A binder at this site had to cover exposed valine and leucine side chains on a set of β-strands while accommodating the acidic residues and arginines beside them. Burying nonpolar surface is generally favorable, but burying a charge or a backbone polar group without a partner is costly. The target was a ferrous iron transporter FeoA-like domain-containing protein from Magnetospirillum, and the binder was a nanobody (VHH).

Target sequence: MTSLTPDLIQSRRSNQTVRAMPLAQAKIGNVLRVVALRGGGKEIEELAAAGFTPGRLCVVLSLLPGGATLIGLDERRLAIGSNVAAEIWVRLVAG

Starting nanobody: QVQLVESGGGLVQPGGSLRLSCAASRSLKEFILMGWYRQAPGKERESVASHHIADYTKYADSVKGRFTISRDNAKNTVYLQMNSLKPEDTAVYYCTTIDRRSGEQSWGQGTQVTVSS

Modelled complex:
């Protein structure tokens, strides 16, 4: 069983490595591809059930008071708290 | 393979208005993000306004309250209404889209906006 680490979450798309980063580090306007949802817990499970899963595109729409990140996923808006955003790994595609 | 054609640019006096149009060769529902960038001589290209498919809009601070992005899905067209124009708004304005599945970004060829007295 291999464990996922930041080094192992690199993009397979390109020789130019775009490093995965925690969603908590993303900036407004970033277009991101979801790489991994790290950690367990109800909040992560609810996001996965809502379609926030590896391979999906999302966009950072805003940074909310209190530190939450507002994410656009298709036609939906999702508010993700800072603790949960630190456990979600993404890769910059544009923005 | 997306073609984006901007129009509506021109010369206008300070305080005036222009409406830019961006006609896309595909349904706007295929894009997760649509937006306008601008580039003034000697400056880097900067975001002006963006529209996310979830009906979320974002504006650069320098244009808030003066510019409005909108869309017409039936015409596959994105608009930028520019009011209270200033000489600092002089730039080539570019339409851009990001494909909702691939994440590939497409650009138009740009339309010149010149604000001078």
């Amino acid at each position: 069983m291999t464990s996922l680490t930041p080094d192992l979450i690199q993009s397979r798309r390109s020789n130019q490595t775009v490093r995965a980063m925690p969603l908590a580090q993303a900036k407004i306007g970033n277009v991101l591809r979801v790489v991994a949802l790290r950690g367990g817990g109800k909040e992560i499970e609810e996001l996965a059930a809502a379609g926030f899963t590896p391979g999906r595109l999302c966009v950072v729409l805003s940074l909310l008071p209190g530190g939450a990140t507002l994410i656009g996923l298709d036609e939906r808006r999702l508010a993700i708290g800072s603790n949960v955003a630190a456990e979600i790994w993404v890769r910059l595609v544009a923005g | 393979q997306v073609q984006l054609v901007e129009s509506g640019g021109g010369l206008v006096q300070p305080g005036g208005s222009l409406r830019l149009s961006c006609a896309a060769s595909r349904s706007l529902k295929e894009f997760i993000l649509m937006g306008w960038y601008r580039q003034a001589p000697g400056k880097e290209r900067e975001s002006v306004a963006s529209h996310h498919i979830a009906d979320y809009t974002k504006y650069a601070d320098s244009v808030k309250g003066r510019f409005t992005i909108s869309r017409d899905n039936a015409k596959n067209t994105v608009y930028l209404q520019m009011n209270s124009l200033k000489p600092e708004d002089t730039a080539v304005y570019y339409c851009t889209t990001i494909d909702r599945r691939s994440g590939e970004q497409s650009w138009g060829q740009g339309t010149q906006v010149t604000v001078s007295s």

All structures and changes in binding described here were computed, and none was checked by measurement. Residues are numbered sequentially along each chain, not by an antibody scheme. Each trial mutated the incumbent, the best nanobody up to that point.

Trial 1 made L33P in CDR1, where the leucine grazed target V31. The predicted verdict on binding was strongly unfavorable. The variant could not be placed reliably on the target. Proline restricts the backbone and removes an amide hydrogen, so it may have distorted the base of the loop.

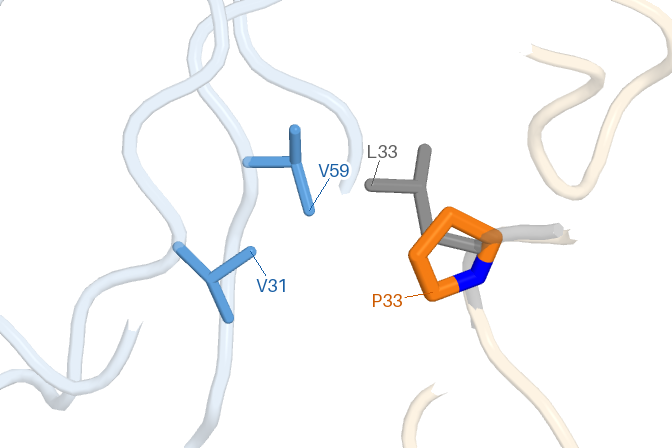
L33P laid onto the earlier pose near target V31 and V59, with the old side chain in gray, the new one in orange and target residues in blue. These views use one predicted model apiece and draw its polar contacts as dashes; the text goes by what most predictions agree on, which may be fewer bonds.

Trial 2 was Y56S/G103P. In CDR2, Y56 lay against target L61, L70 and R77, while G103 in CDR3 brushed target R33, L57 and V93. The pair was predicted to hurt binding badly, and no dependable pose emerged. Either losing the ring or constraining CDR3 could have been responsible.

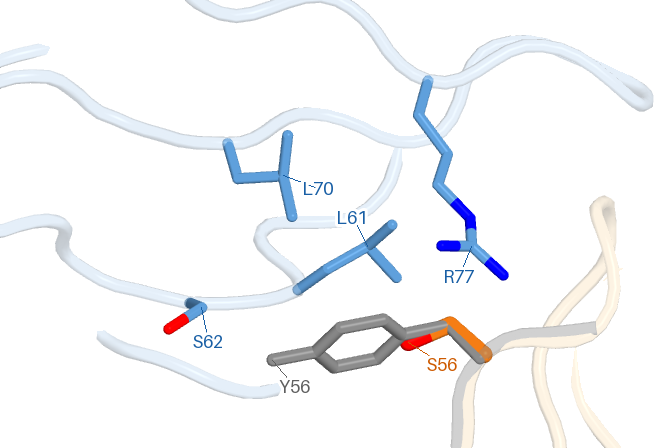
Y56S laid onto the earlier pose, with target L61, S62, L70 and R77.

Trial 3 introduced R100Y at a CDR3 arginine that formed salt bridges with target D74 and E75. This variant was modelled as a far weaker binder than the incumbent. Its placement was uncertain, but a neutral tyrosine cannot pair charges with that acidic loop, which plausibly explained the loss.

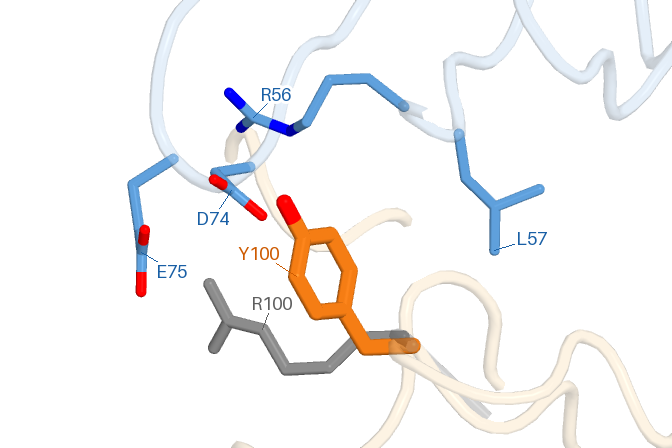
R100Y laid onto the earlier pose, with target R56, L57, D74 and E75.

Trial 4, Y56R/S102A, changed the tyrosine resting on target L61, L70 and R77 and a serine that made a backbone hydrogen bond with target R33. The computed grip was much looser, with no trustworthy pose. An arginine would probably sit poorly among leucines and beside another arginine, although the serine mutation may also have contributed.

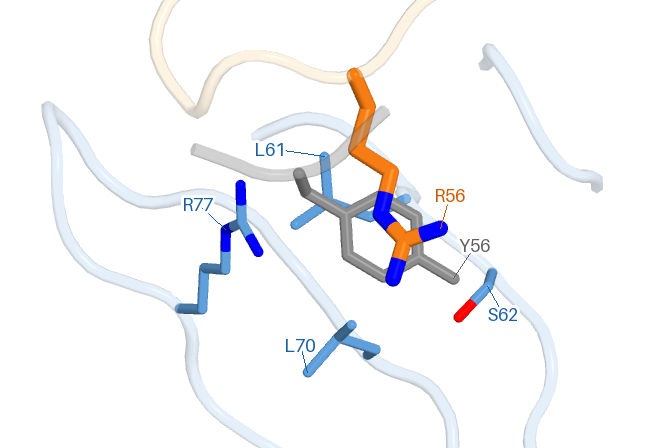
Y56R with target L61, S62, L70 and R77.

Trial 5 made H52Q/Y56R, altering the same tyrosine and a CDR2 histidine that contacted target V59, L61 and G72. With these mutations, predicted binding appeared greatly diminished. No reliable complex was obtained. Sharing Y56R with the previous trial made the added charge a suspect, but it was never tested alone.

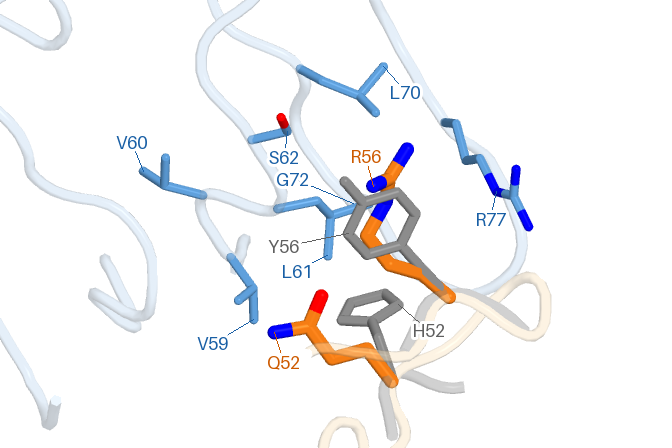
H52Q/Y56R laid onto the earlier pose, with target residues including V59, L61, G72 and R77.

Trial 6, L33F/R101F, replaced residues that only skimmed the target, L33 at target V31 and R101 at target R33 and L57. The computed verdict was unfavorable. Both phenylalanines kept those faint contacts, but the pose shifted. Binder Y56 gained a hydrogen bond to the backbone of target L61 and lost its packing against L70 and R77. The new rings seemed to disturb existing contacts while adding little of their own.

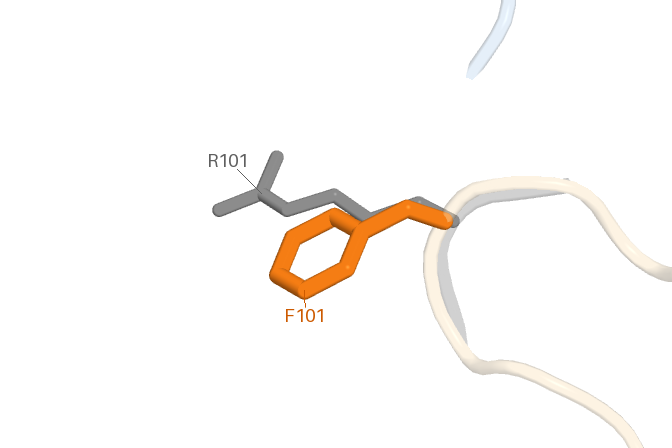
R101F with the old binder laid onto the new pose and no target residue close enough to draw.

Trial 7 enlarged two residues with Y56W/G103I: the tyrosine on target L61, L70 and R77, and the glycine near target R33, L57 and V93. The mutations were expected to harm binding severely. The variant had no well-defined pose, so crowding at one or both positions remained only a guess.

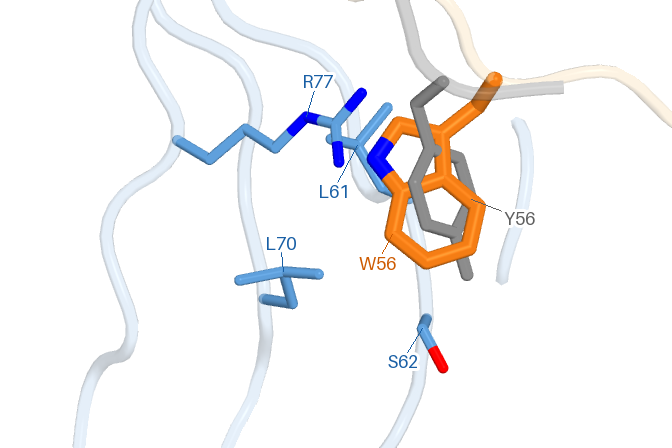
Y56W with target L61, S62, L70 and R77.

Trial 8, Y56F/I98V, removed the hydroxyl from that tyrosine and shortened a CDR3 isoleucine that rested on target V31. The variant was predicted to be a stronger binder and became the incumbent. F56 now lay against target I28 and L61, while V98 made only light contact with target V31, V93 and A94.

Elsewhere, binder I32 and L33 settled onto target V31, and binder K58 gained a hydrogen bond to the backbone of target I28. In exchange, I32 lost its packing against target V59, and binder H52 drew away from target L61 and G72. A less polar ring may have suited these aliphatic surroundings, though the effects of the two mutations could not be separated.

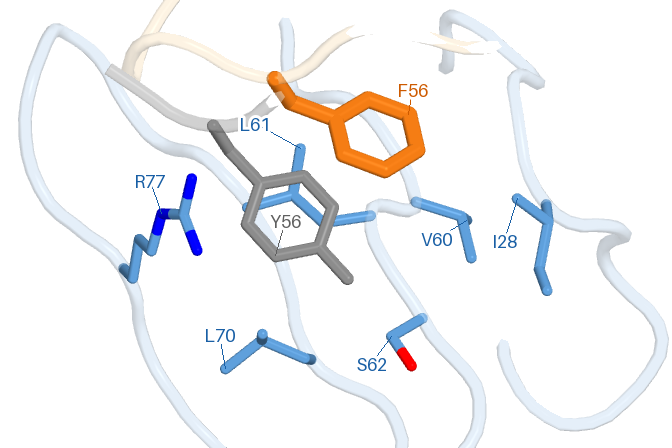
Y56F with target residues including I28, L61, L70 and R77.

Trial 9 made D55G in CDR2, where the aspartate was now in marginal contact with target R77. The modelled grip was far looser than before. Glycine kept that slight contact, but several recent changes reversed: binder F56 and K58 lost their hold on target I28, binder I32 moved from target V31 back to V59, and binder H52 returned to target L61 and G72. The aspartate may have helped maintain a loop shape that flexible glycine could not.

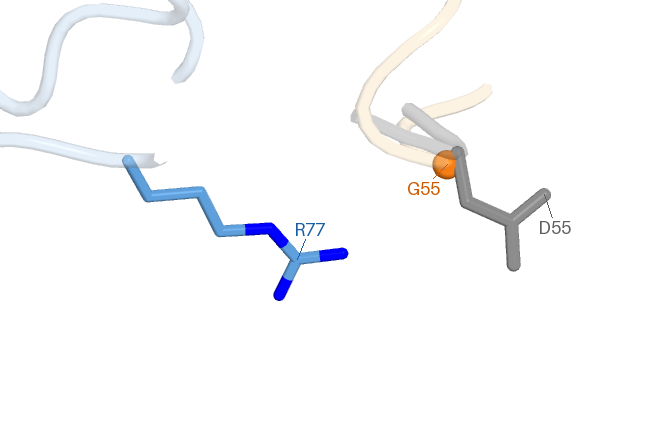
D55G with target R77.

Trial 10 was L33N/D99S. The leucine sat against target V31, and the aspartate just reached target L57. In the presence of these mutations, computed binding appeared diminished. N33 had no consistent target contact, and the pose moved. Binder I32 traded target V31 and C58 for V59, F56 left target I28, and H52 regained target L61 and G72. A polar amide was probably a poor partner for valine, although D99S could have shared the blame.

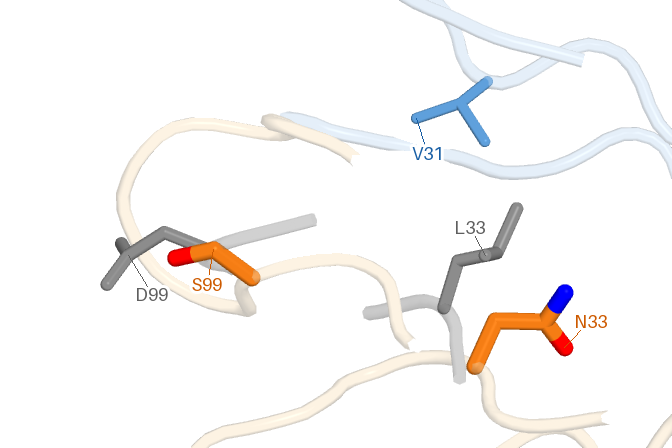
L33N/D99S with target V31.

Trial 11, D55G/R100Q, changed the aspartate near target R77 and the arginine paired with target D74 and E75. The predicted verdict was heavily unfavorable. G55 still grazed target R77, while Q100 merely brushed target L57 and D74, without salt bridges. Losing the charge plausibly mattered, but D55G had already caused a large drop alone.

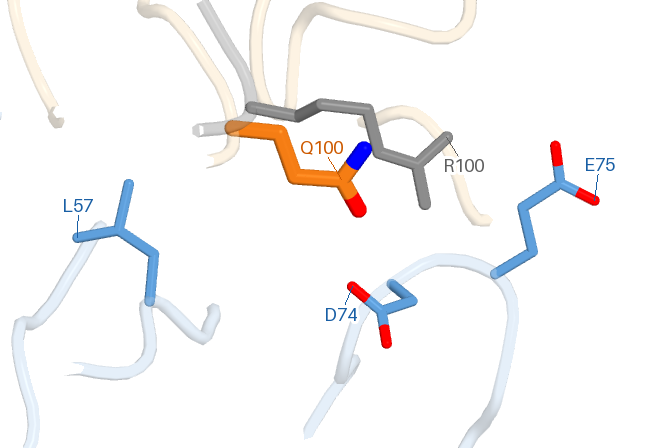
R100Q with target L57, D74 and E75.

Trial 12 introduced L33M/R101K, at the leucine on target V31 and the arginine that skimmed target R33 and L57. The pair was predicted to help binding and was carried forward. Both new residues kept their predecessors' contacts. Binder I32 and I53 gained packing against target V59, and binder A54 gained a backbone hydrogen bond with target E75. Binder K58 lost its hydrogen bond to target I28, and R100 its salt bridge to target D74. Flexible, nonpolar methionine may have allowed closer seating, though its effect was not isolated from the lysine's.

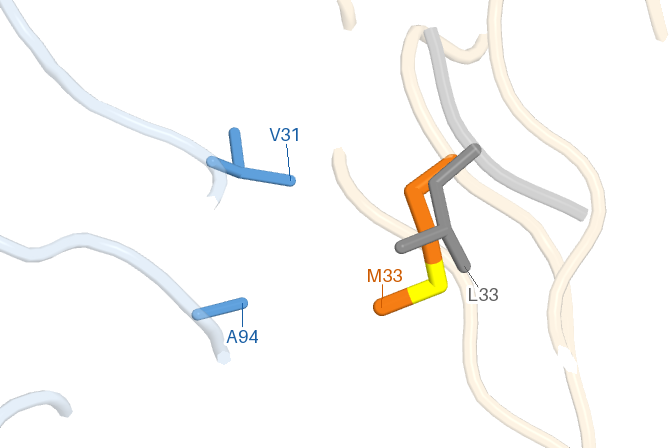
L33M with target V31 and A94.

Trial 13, H52G, removed a side chain that lay against target V59. The variant was modelled as a far stronger binder and replaced the incumbent. G52 itself made no lasting target contact, but binder M33 and F56 both closed onto target V59, and binder A54 reached target L61. The histidine had probably been acting as a spacer, keeping better-matched nonpolar groups off the strand.

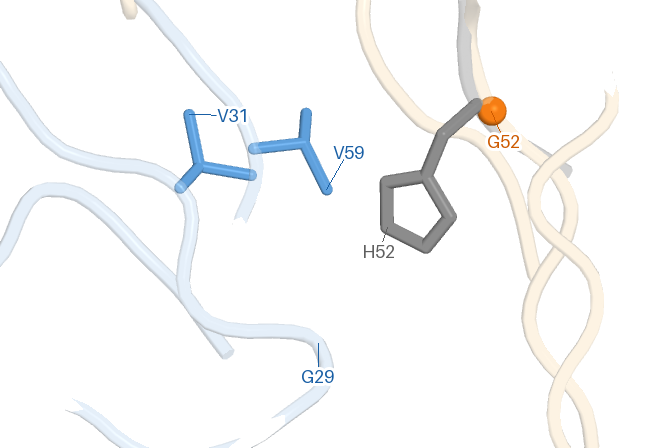
H52G with target G29, V31 and V59.

Trial 14 made K101W, where the lysine lightly touched target R33 and L57. The predicted grip was about as tight as before, and the incumbent stayed. Tryptophan made the same glancing contacts, suggesting that this position was too peripheral for a large ring to bury much surface.

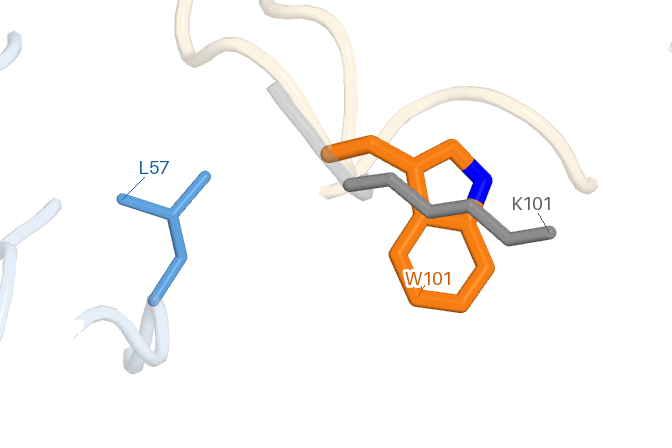
K101W with target L57.

Trial 15 introduced I53N at a CDR2 isoleucine nestled against target V59, G72, L73 and D74. With this mutation, modelled binding appeared reduced. N53 stayed against target D74 and hydrogen-bonded to its backbone, but gave up the other packing, and binder R100 lost its salt bridge with target E75. The new hydrogen bond apparently did not repay those losses.

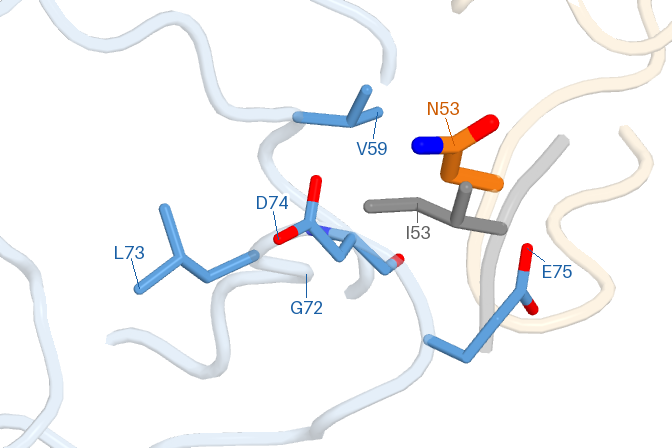
I53N with target V59, G72, L73, D74 and E75.

Trial 16 was F56L/V98I. The phenylalanine spanned target I28, G29, V59 and L61, while the valine grazed target V31, V93 and A94. The computed verdict was sharply unfavorable. L56 held only target L61, and I98 leaned on target A94. Binder M33 lost its packing with target V59, I53 its packing with target D74, and A54 its backbone hydrogen bond with target E75. Leucine probably lacked the breadth of the ring, although restoring I98 may also have altered the fit.

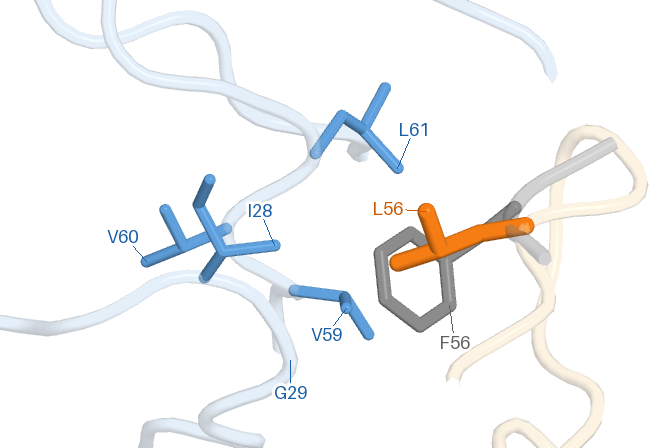
F56L with target I28, G29, V59, V60 and L61.

Trial 17, I53V/G103I, shortened the isoleucine on target V59, G72, L73 and D74 and added a side chain near target R33, L57 and V93. The mutations were predicted to weaken binding greatly, and no reliable pose was found. Every variant that replaced G103 fared this way, suggesting a need for glycine's small size or backbone freedom, but each also carried another mutation.

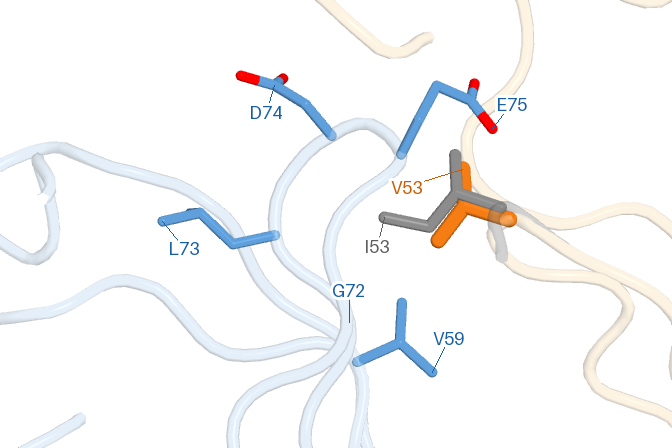
I53V with target V59, G72, L73, D74 and E75.

The best design overall came from trial 13. It carried L33M/H52G/Y56F/I98V/R101K, had a confidently modelled interface, and was predicted to bind far better than the starting nanobody.

Final sequence: QVQLVESGGGLVQPGGSLRLSCAASRSLKEFIMMGWYRQAPGKERESVASHGIADFTKYADSVKGRFTISRDNAKNTVYLQMNSLKPEDTAVYYCTTVDRKSGEQSWGQGTQVTVSS

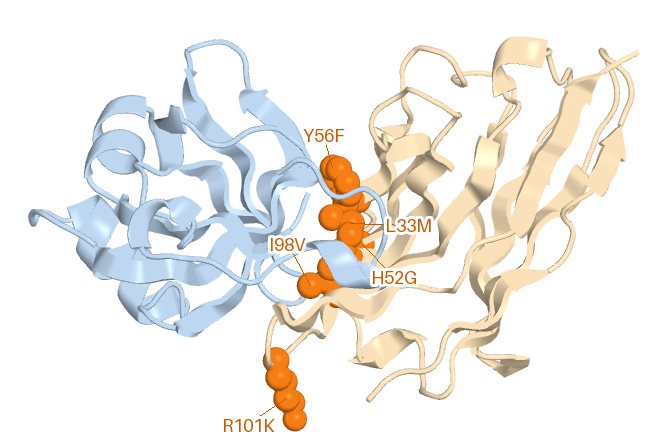
The whole final complex, with the target in pale blue, the binder in pale orange and side chains that differ from the start as orange spheres.

The predictions favored close nonpolar coverage of the target's strands, centered on V59. Binder I32 covered target V31, L57, C58 and V59, with a flexible methionine at 33 beside it on V31 and V59. Isoleucine at binder position 53 reached from target V59 to G72, L73 and D74, and phenylalanine at 56 spanned target I28, G29, V59 and L61. Glycine at binder position 52 appeared to give its neighbors room to close in.

Around that patch, the preferred design paired binder R100 with target E75 and made backbone hydrogen bonds from binder A54 to target E75 and R77, and from binder S102 to target R33. Binder position 101 accepted lysine or tryptophan about equally. Single mutations argued against proline at 33, asparagine at 53, glycine at 55 and tyrosine in place of the arginine at 100. With less certainty, paired mutations argued against asparagine or phenylalanine at 33, a smaller, charged or bulkier residue at 56, and replacing G103.